Antibody Fv variants against the mouse autoimmune regulator HSR domain

The target was the HSR domain of the mouse autoimmune regulator: MAGGDGMLRRLLRLHRTEIAVAIDSAFPLLHALADHDVVPEDKFQETLRLKEKEGCPQAFHALLSWLLTRDSGAILDFWRILFKDYNLERYSRLHSILDGFPKDVD

The starting Fv, numbered sequentially along its heavy (H:) and light (L:) chains, was: VH: QVQLVQSGAEVKKPGSSVKVSCKASGYIFLFHFIHWVRQAPGQGLEWMGIIEILWEKSYYNQRFKGRVTITADESTSTAYMELSSLRSEDTAVYYCARGFIGKNNADYWGQGTLVTVSS VL: DIVMTQTPLSLSVTPGQPASISCRSSQSLLSSSGTNLLHWYLQKPGQSPQLLIYKASNRASGVPDRFSGSGSGTDFTLKISRVEAEDVGVYYCMQGLRNPLTFGQGTKLEIK

This is the structural model for those sequences.
Amino acid sequence: MAGGDGMLRRLLRLHRTEIAVAIDSAFPLLHALADHDVVPEDKFQETLRLKEKEGCPQAFHALLSWLLTRDSGAILDFWRILFKDYNLERYSRLHSILDGFPKDVD
Amino acid sequence: QVQLVQSGAEVKKPGSSVKVSCKASGYIFLFHFIHWVRQAPGQGLEWMGIIEILWEKSYYNQRFKGRVTITADESTSTAYMELSSLRSEDTAVYYCARGFIGKNNADYWGQGTLVTVSS
Amino acid sequence: DIVMTQTPLSLSVTPGQPASISCRSSQSLLSSSGTNLLHWYLQKPGQSPQLLIYKASNRASGVPDRFSGSGSGTDFTLKISRVEAEDVGVYYCMQGLRNPLTFGQGTKLEIK
Repeated sequence: MAGGDGMLRRLLRLHRTEIAVAIDSAFPLLHALADHDVVPEDKFQETLRLKEKEGCPQAFHALLSWLLTRDSGAILDFWRILFKDYNLERYSRLHSILDGFPKDVD
Repeated sequence: QVQLVQSGAEVKKPGSSVKVSCKASGYIFLFHFIHWVRQAPGQGLEWMGIIEILWEKSYYNQRFKGRVTITADESTSTAYMELSSLRSEDTAVYYCARGFIGKNNADYWGQGTLVTVSS
Repeated sequence: DIVMTQTPLSLSVTPGQPASISCRSSQSLLSSSGTNLLHWYLQKPGQSPQLLIYKASNRASGVPDRFSGSGSGTDFTLKISRVEAEDVGVYYCMQGLRNPLTFGQGTKLEIK
């Protein structure tokens, strides 16, 4: 859609905390993001360290905050990975978050 | 209010192709699927295929043997179904329906598009 | 392909009386997460199908509570506690577990 990068970025910004709270384990989301080159190795290790120190929601909030500074392709790839069946199954609250997205019209 | 508005009825000759459009509104098009389902006169419902719009990936009922192509234009929130090599038995009402990511249901349906194949 | 079999294929009901429609699948519709991917639709005369029940037992938005769904695995039932004139049409079950998605043959509900 026209402005699709802006819309996906705005949705991530709006729902960053809600998504982070839904992620109670680094595996499989973080590993999938690394596999698809969305999260580089240094950020992967930083996120694992922060998870051990602060807990998974705080680590993912920081990761998503970093992701918001990345290009439109990275944002799109994040959403494509977040909503893969194995992540939807592992993180049951993602369904509720997706259902609750605003019903904006182009 | 979720709406799916389909293109108008068509009359086609055998051997030709038809392309039906489905314009979506009232929701985030990118985060949903679009099913295509047809219904021949006096018959039940037959699933033709689906497009996963976020991933730009389509899946088809093999019964149609590559005659069906399902696409979407994210910029216009419109899905398309093209059926080629039309036969008289392809005369049917063609529906689009919204599917939800992670749920294989069809919750909102278009009004249907009658395609009549006759010489 | 998963075959969906509905019974009865036709049902004539006095207004105010209950109705029950059975749907059986050739394979279990229970997903790996324990969810039954079986859905019910109503197609009223001259209209598009509308979702009534999703995942075996959940009523779709705006569907009256006289409609209920039950069952698991291969055997599912749609019940209407008190049939009203607006309930006339063809009822379809659909499985959402495996491609190609498949529908039952339909059950035509009429008022006596």

All structures and binding effects here were predicted from computer models of the interface, and none was measured.

The first variant combined H:Gly26 to Glu with H:Phe31 to Asn, both in CDR-H1. The glycine grazed target Lys103, while the phenylalanine lay among target Leu8, Leu11, Trp79, Phe83, Leu98 and Phe101. Predicted affinity fell sharply, and the start remained the working design. No reliable pose emerged. Removing an aromatic ring from such a hydrophobic pocket was the likely cause, although the replacements were not separated.

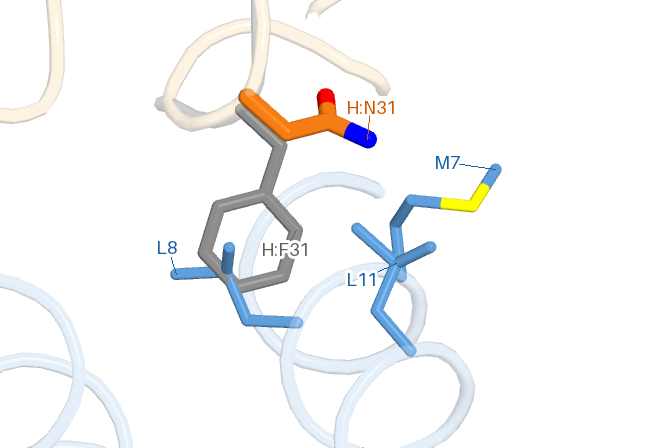
H:Phe31 to Asn near target Met7, Leu8 and Leu11, with the earlier binder superposed (old side chain gray, new orange, target blue). These views use one predicted model apiece and draw its polar contacts as dashes; the text follows the consensus of the predictions, so the two can differ.

H:Gly26 to Trp put a large ring where the glycine had only brushed target Lys103. Predicted binding was essentially unchanged, and the replacement was not kept. The tryptophan rested against target Asp104 and H:Ile28 reached target Pro102, but the salt bridge from H:Glu56 to target Arg80 disappeared. These changes may have offset each other.

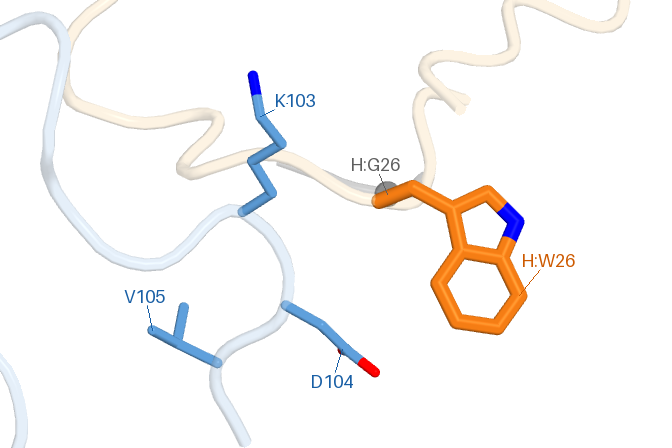
H:Gly26 to Trp beside target Lys103, Asp104 and Val105.

H:Ile53 to Pro in CDR-H2 was paired with L:Ser33 to Lys in CDR-L1. The isoleucine had no persistent target contact, and the serine lay against target Glu89. The pair was predicted to destabilize the complex severely and was dropped. The binder could not be placed with confidence. Proline restricts the backbone and might have distorted CDR-H2, but this variant alone could not assign the loss.

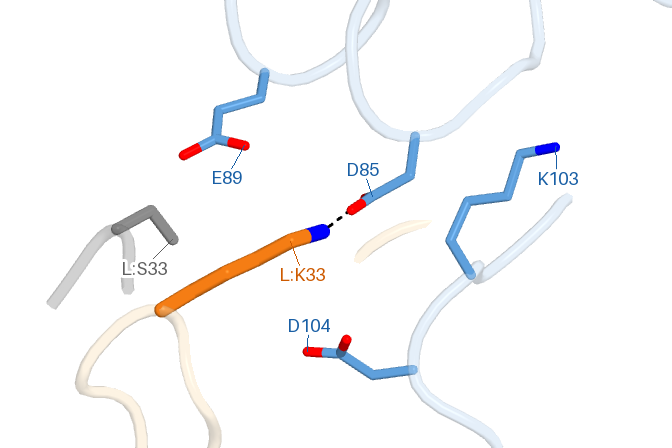
L:Ser33 to Lys with target Asp85, Glu89, Lys103 and Asp104.

H:Leu54 to Glu changed a CDR-H2 residue that leaned on target Arg80 and hydrogen-bonded to it through its own backbone. Predicted affinity was much lower, so the leucine stayed. The model gave no dependable pose. Although glutamate can pair with arginine, this position probably needed a nonpolar surface against the arginine's long aliphatic stem.

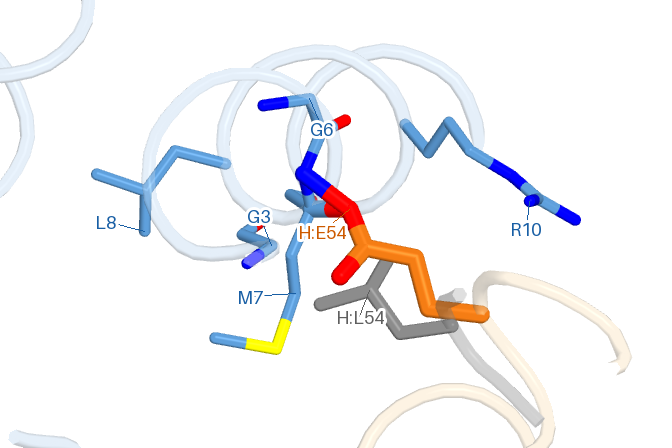
H:Leu54 to Glu near target Met7, Leu8 and Arg10, with the earlier binder superposed.

In CDR-H3, H:Phe100 to Leu removed a ring that rested on target Leu98 and Asp99. Predicted affinity rose slightly, and this became the working design. The leucine only skimmed target Asp99. Elsewhere, H:Ile28 met target Pro102 and H:Leu30 met target Met1, while the H:Glu56 salt bridge was lost. The smaller side chain may have let CDR-H1 settle closer.

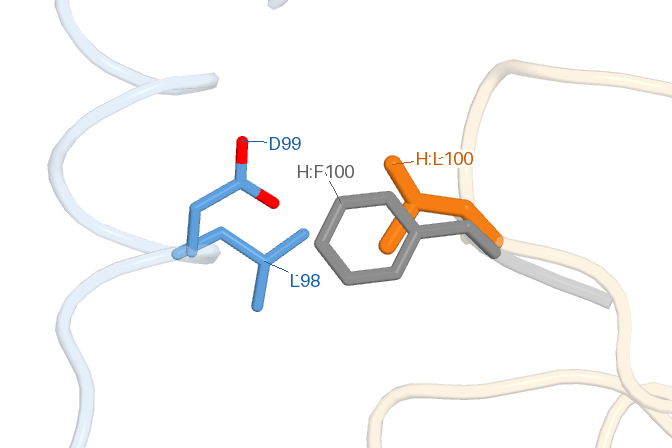
H:Phe100 to Leu beside target Leu98 and Asp99.

L:Ser33 to Lys was then tried alone, with the serine now in faint contact with target Glu89. Predicted affinity held level, and the serine was retained. The lysine lay against target Glu89 without forming a salt bridge. H:Glu74 and H:Leu100 gained contacts while H:Ile28 and H:Leu30 lost some. This tolerance pointed to proline as the source of the earlier paired loss, though the background differed.

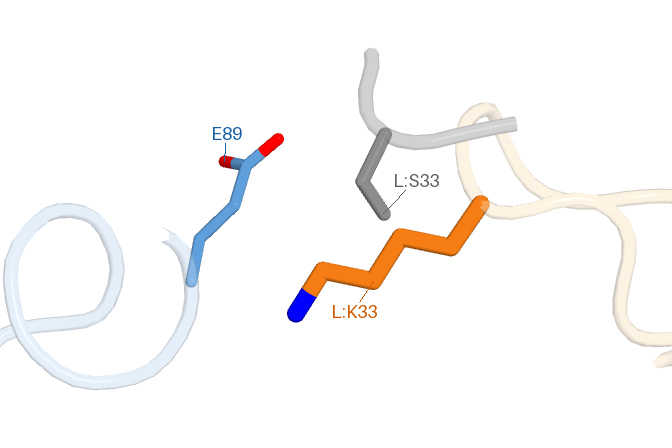
L:Ser33 to Lys beside target Glu89.

H:Leu100 to Val shortened a side chain that just reached target Asp99. There was no clear change in predicted binding, and leucine was kept. Valine made no lasting target contact. H:Tyr27 gained a backbone hydrogen bond with target Lys103, and H:Leu30 left target Met1, among other shifts. Direct contact from position H:100 seemed to matter little.

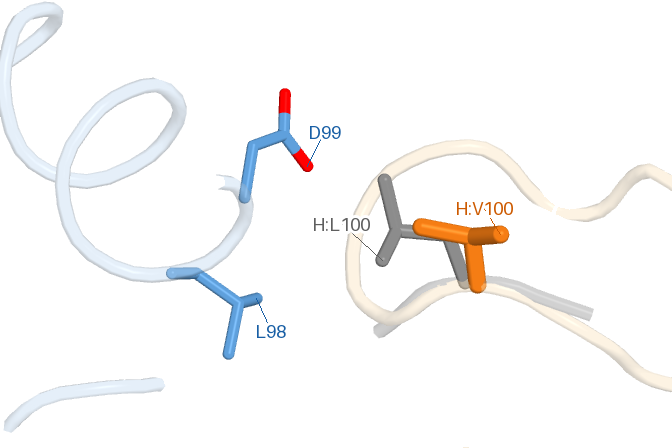
H:Leu100 to Val with target Leu98 and Asp99.

The next variant joined H:Tyr27 to Asn in CDR-H1 with H:Trp55 to Tyr in CDR-H2. H:Tyr27 grazed target Lys103, while the tryptophan covered target Arg80 and Phe83 and hydrogen-bonded to the arginine's backbone. Predicted binding was reduced, and neither replacement was kept. H:Tyr55 preserved the hydrogen bond but lost target Phe83, and H:Asn27 touched target Met7 and bonded to target Asp106. New polar contacts perhaps failed to repay the lost aromatic packing, but neither replacement was tested alone.

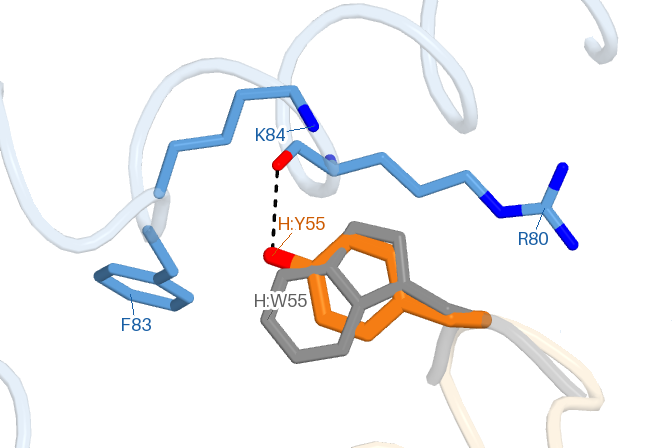
H:Trp55 to Tyr beside target Arg80, Phe83 and Lys84.

H:Ile101 to Phe enlarged a CDR-H3 residue that sat against target Leu98. Predicted affinity fell steeply, leaving the working design as it was. Without a trustworthy pose, contacts offered no explanation, though the rigid ring may have been too bulky for the space.

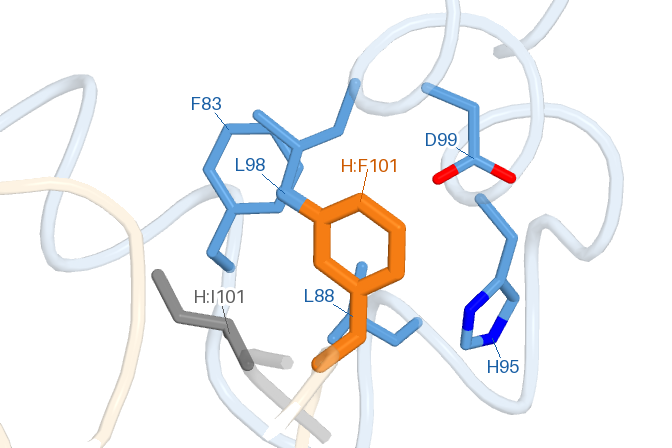
H:Ile101 to Phe with target Phe83, Leu88, His95 and Leu98.

H:Ile28 to Val trimmed a CDR-H1 side chain touching target Met7, Leu11, Phe101 and Pro102. Predicted binding was about the same, and isoleucine stayed. Valine kept only target Met7, but H:Leu54 reached target Trp79, H:Ile101 reached target Leu88, and the L:Ser33 backbone bonded to target Glu89. Those gains may have compensated.

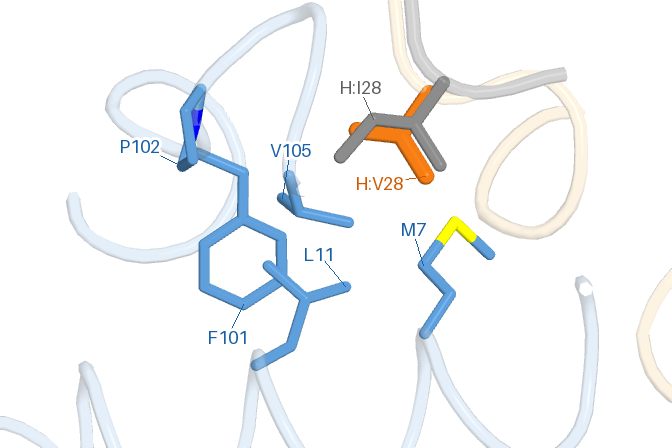
H:Ile28 to Val near target Met7, Leu11, Phe101 and Pro102.

H:Gly99 to Ala in CDR-H3 was combined with L:Ser33 to Lys. The glycine had no regular target contact, and the serine lightly touched target Glu89. Predicted affinity was higher, and both replacements entered the working design. The lysine settled against target Glu89 and H:Leu100 against target Asp99, while H:Ile28 lost target Pro102. Alanine stayed off the target. Since lysine alone had been neutral, alanine probably contributed, perhaps by stiffening the loop, either independently or together with the lysine.

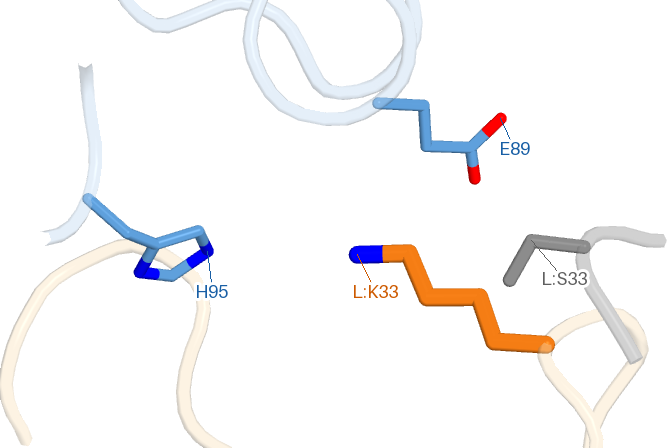
L:Ser33 to Lys with target Glu89 and His95.

H:Gly102 to Tyr added a ring where CDR-H3 skimmed target Leu88 and His95. The replacement was predicted to destabilize the complex and was set aside. Tyrosine lay across target His95, Leu98 and Asp99, hydrogen-bonding to the aspartate and the histidine's backbone. However, H:Leu100 lost target Asp99 and H:Ile101 lost target Leu98. The ring apparently made its contacts by displacing its neighbors.

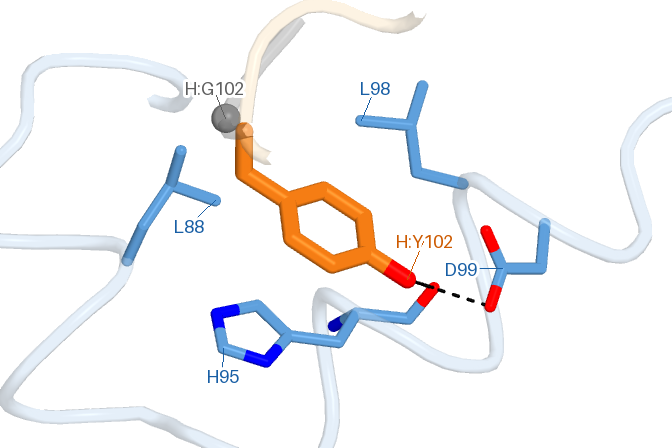
H:Gly102 to Tyr near target Leu88, His95, Leu98 and Asp99.

H:Asn104 to Thr altered a CDR-H3 residue with no consistent target contact. Predicted binding improved slightly, and the replacement was carried forward. Threonine also stayed clear of the target, but the H:Ile101 backbone now hydrogen-bonded to target His95, and H:Lys103 rested against that histidine. The branched side chain may have favored a better-fitting loop shape.

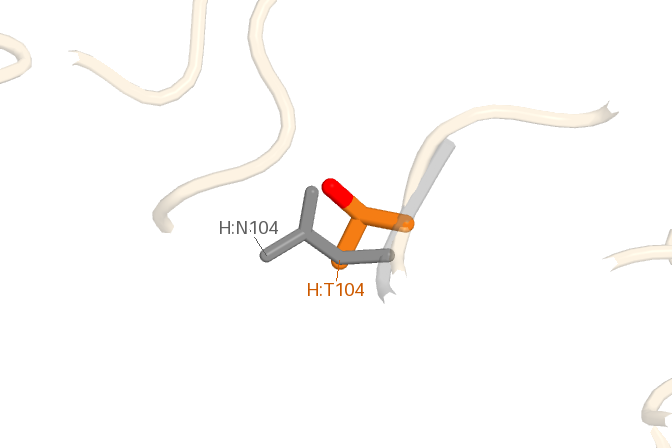
H:Asn104 to Thr, with no target residue near enough to draw.

H:Asn105 to Tyr changed the adjacent residue, which likewise lacked a stable target contact. Predicted affinity scarcely moved, and asparagine was retained. H:Leu30 picked up target Met7, but the tyrosine found no partner on the target, which probably explained its small effect.

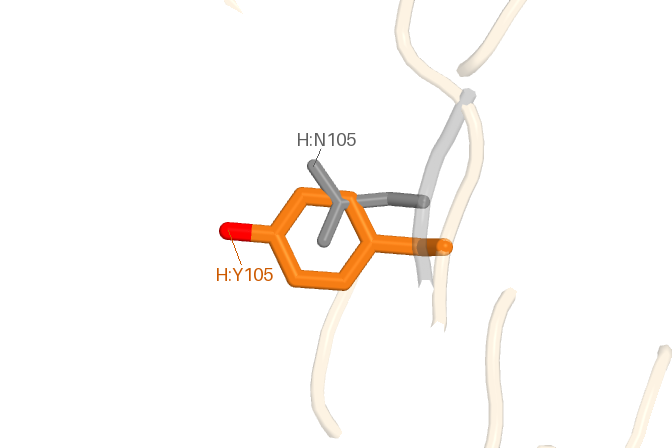
H:Asn105 to Tyr, with no target residue in drawing range.

H:Phe31 to Tyr added a hydroxyl to the ring enclosed by target Leu8, Leu11, Trp79, Phe83, Leu98 and Phe101. Predicted binding was greatly reduced, and phenylalanine stayed. The binder took a different pose, with tyrosine against target Gly4, Asp5 and Leu8. The pocket seemingly had no room or partner for a polar group, consistent with the earlier variant carrying asparagine here.

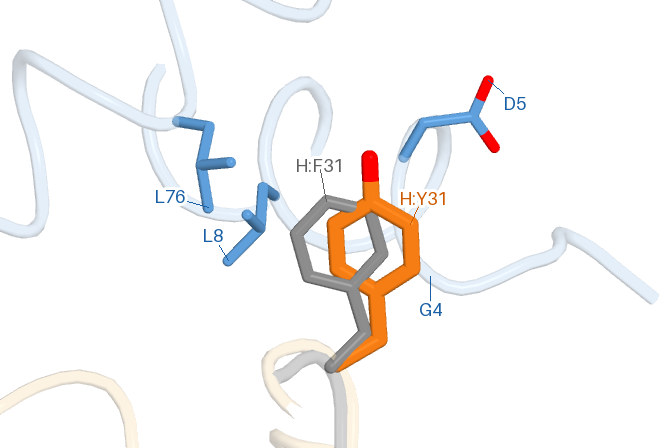
H:Phe31 to Tyr near target Gly4, Asp5 and Leu8, with the earlier binder superposed.

H:Ile101 to Leu moved the branch point of a residue that touched target Phe83 and Leu98 and bonded through its backbone to target His95. Predicted affinity was lower, so isoleucine remained. Leucine made the same contacts, leaving the loss unexplained. Together with the phenylalanine result, this suggested a preference for isoleucine's particular shape.

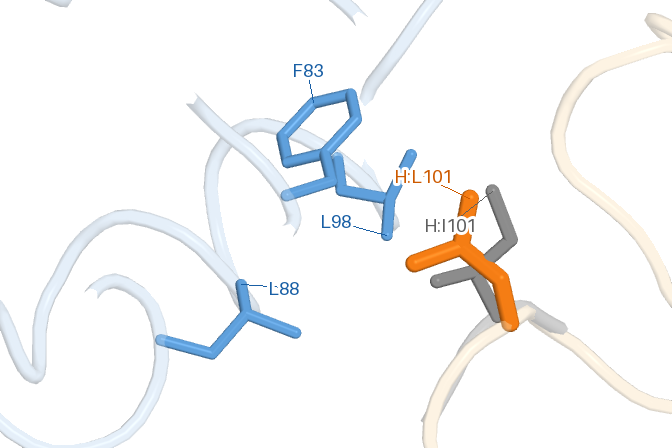
H:Ile101 to Leu beside target Phe83, Leu88 and Leu98.

The best design carried H:Gly99 to Ala, H:Phe100 to Leu, H:Asn104 to Thr and L:Ser33 to Lys. Its interface was modelled with confidence, and its predicted affinity was far higher than that of the start. Its sequence was: VH: QVQLVQSGAEVKKPGSSVKVSCKASGYIFLFHFIHWVRQAPGQGLEWMGIIEILWEKSYYNQRFKGRVTITADESTSTAYMELSSLRSEDTAVYYCARALIGKTNADYWGQGTLVTVSS VL: DIVMTQTPLSLSVTPGQPASISCRSSQSLLSSKGTNLLHWYLQKPGQSPQLLIYKASNRASGVPDRFSGSGSGTDFTLKISRVEAEDVGVYYCMQGLRNPLTFGQGTKLEIK

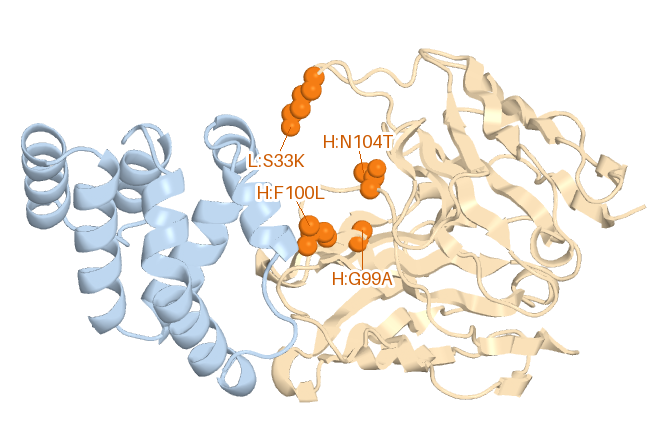
The final complex, with the target pale blue, the binder pale orange and side chains differing from the start as orange spheres.

The predictions favored a binder that fitted the target's hydrophobic helical surface closely. That meant phenylalanine at H:31 in the pocket around target Trp79 and Phe83, isoleucine at H:101 against target Phe83 and Leu98, nonpolar leucine at H:54 on target Arg80, and probably tryptophan at H:55. Aliphatic residues of varying size suited H:28 and H:100. Small side chains that may shape CDR-H3 were also favored: threonine at H:104, and alanine at H:99 when accompanied by lysine at L:33. The predictions argued against polar groups at H:31, negative charge at H:54, larger rings at H:101 or H:102, leucine at H:101 and, less certainly, proline at H:53.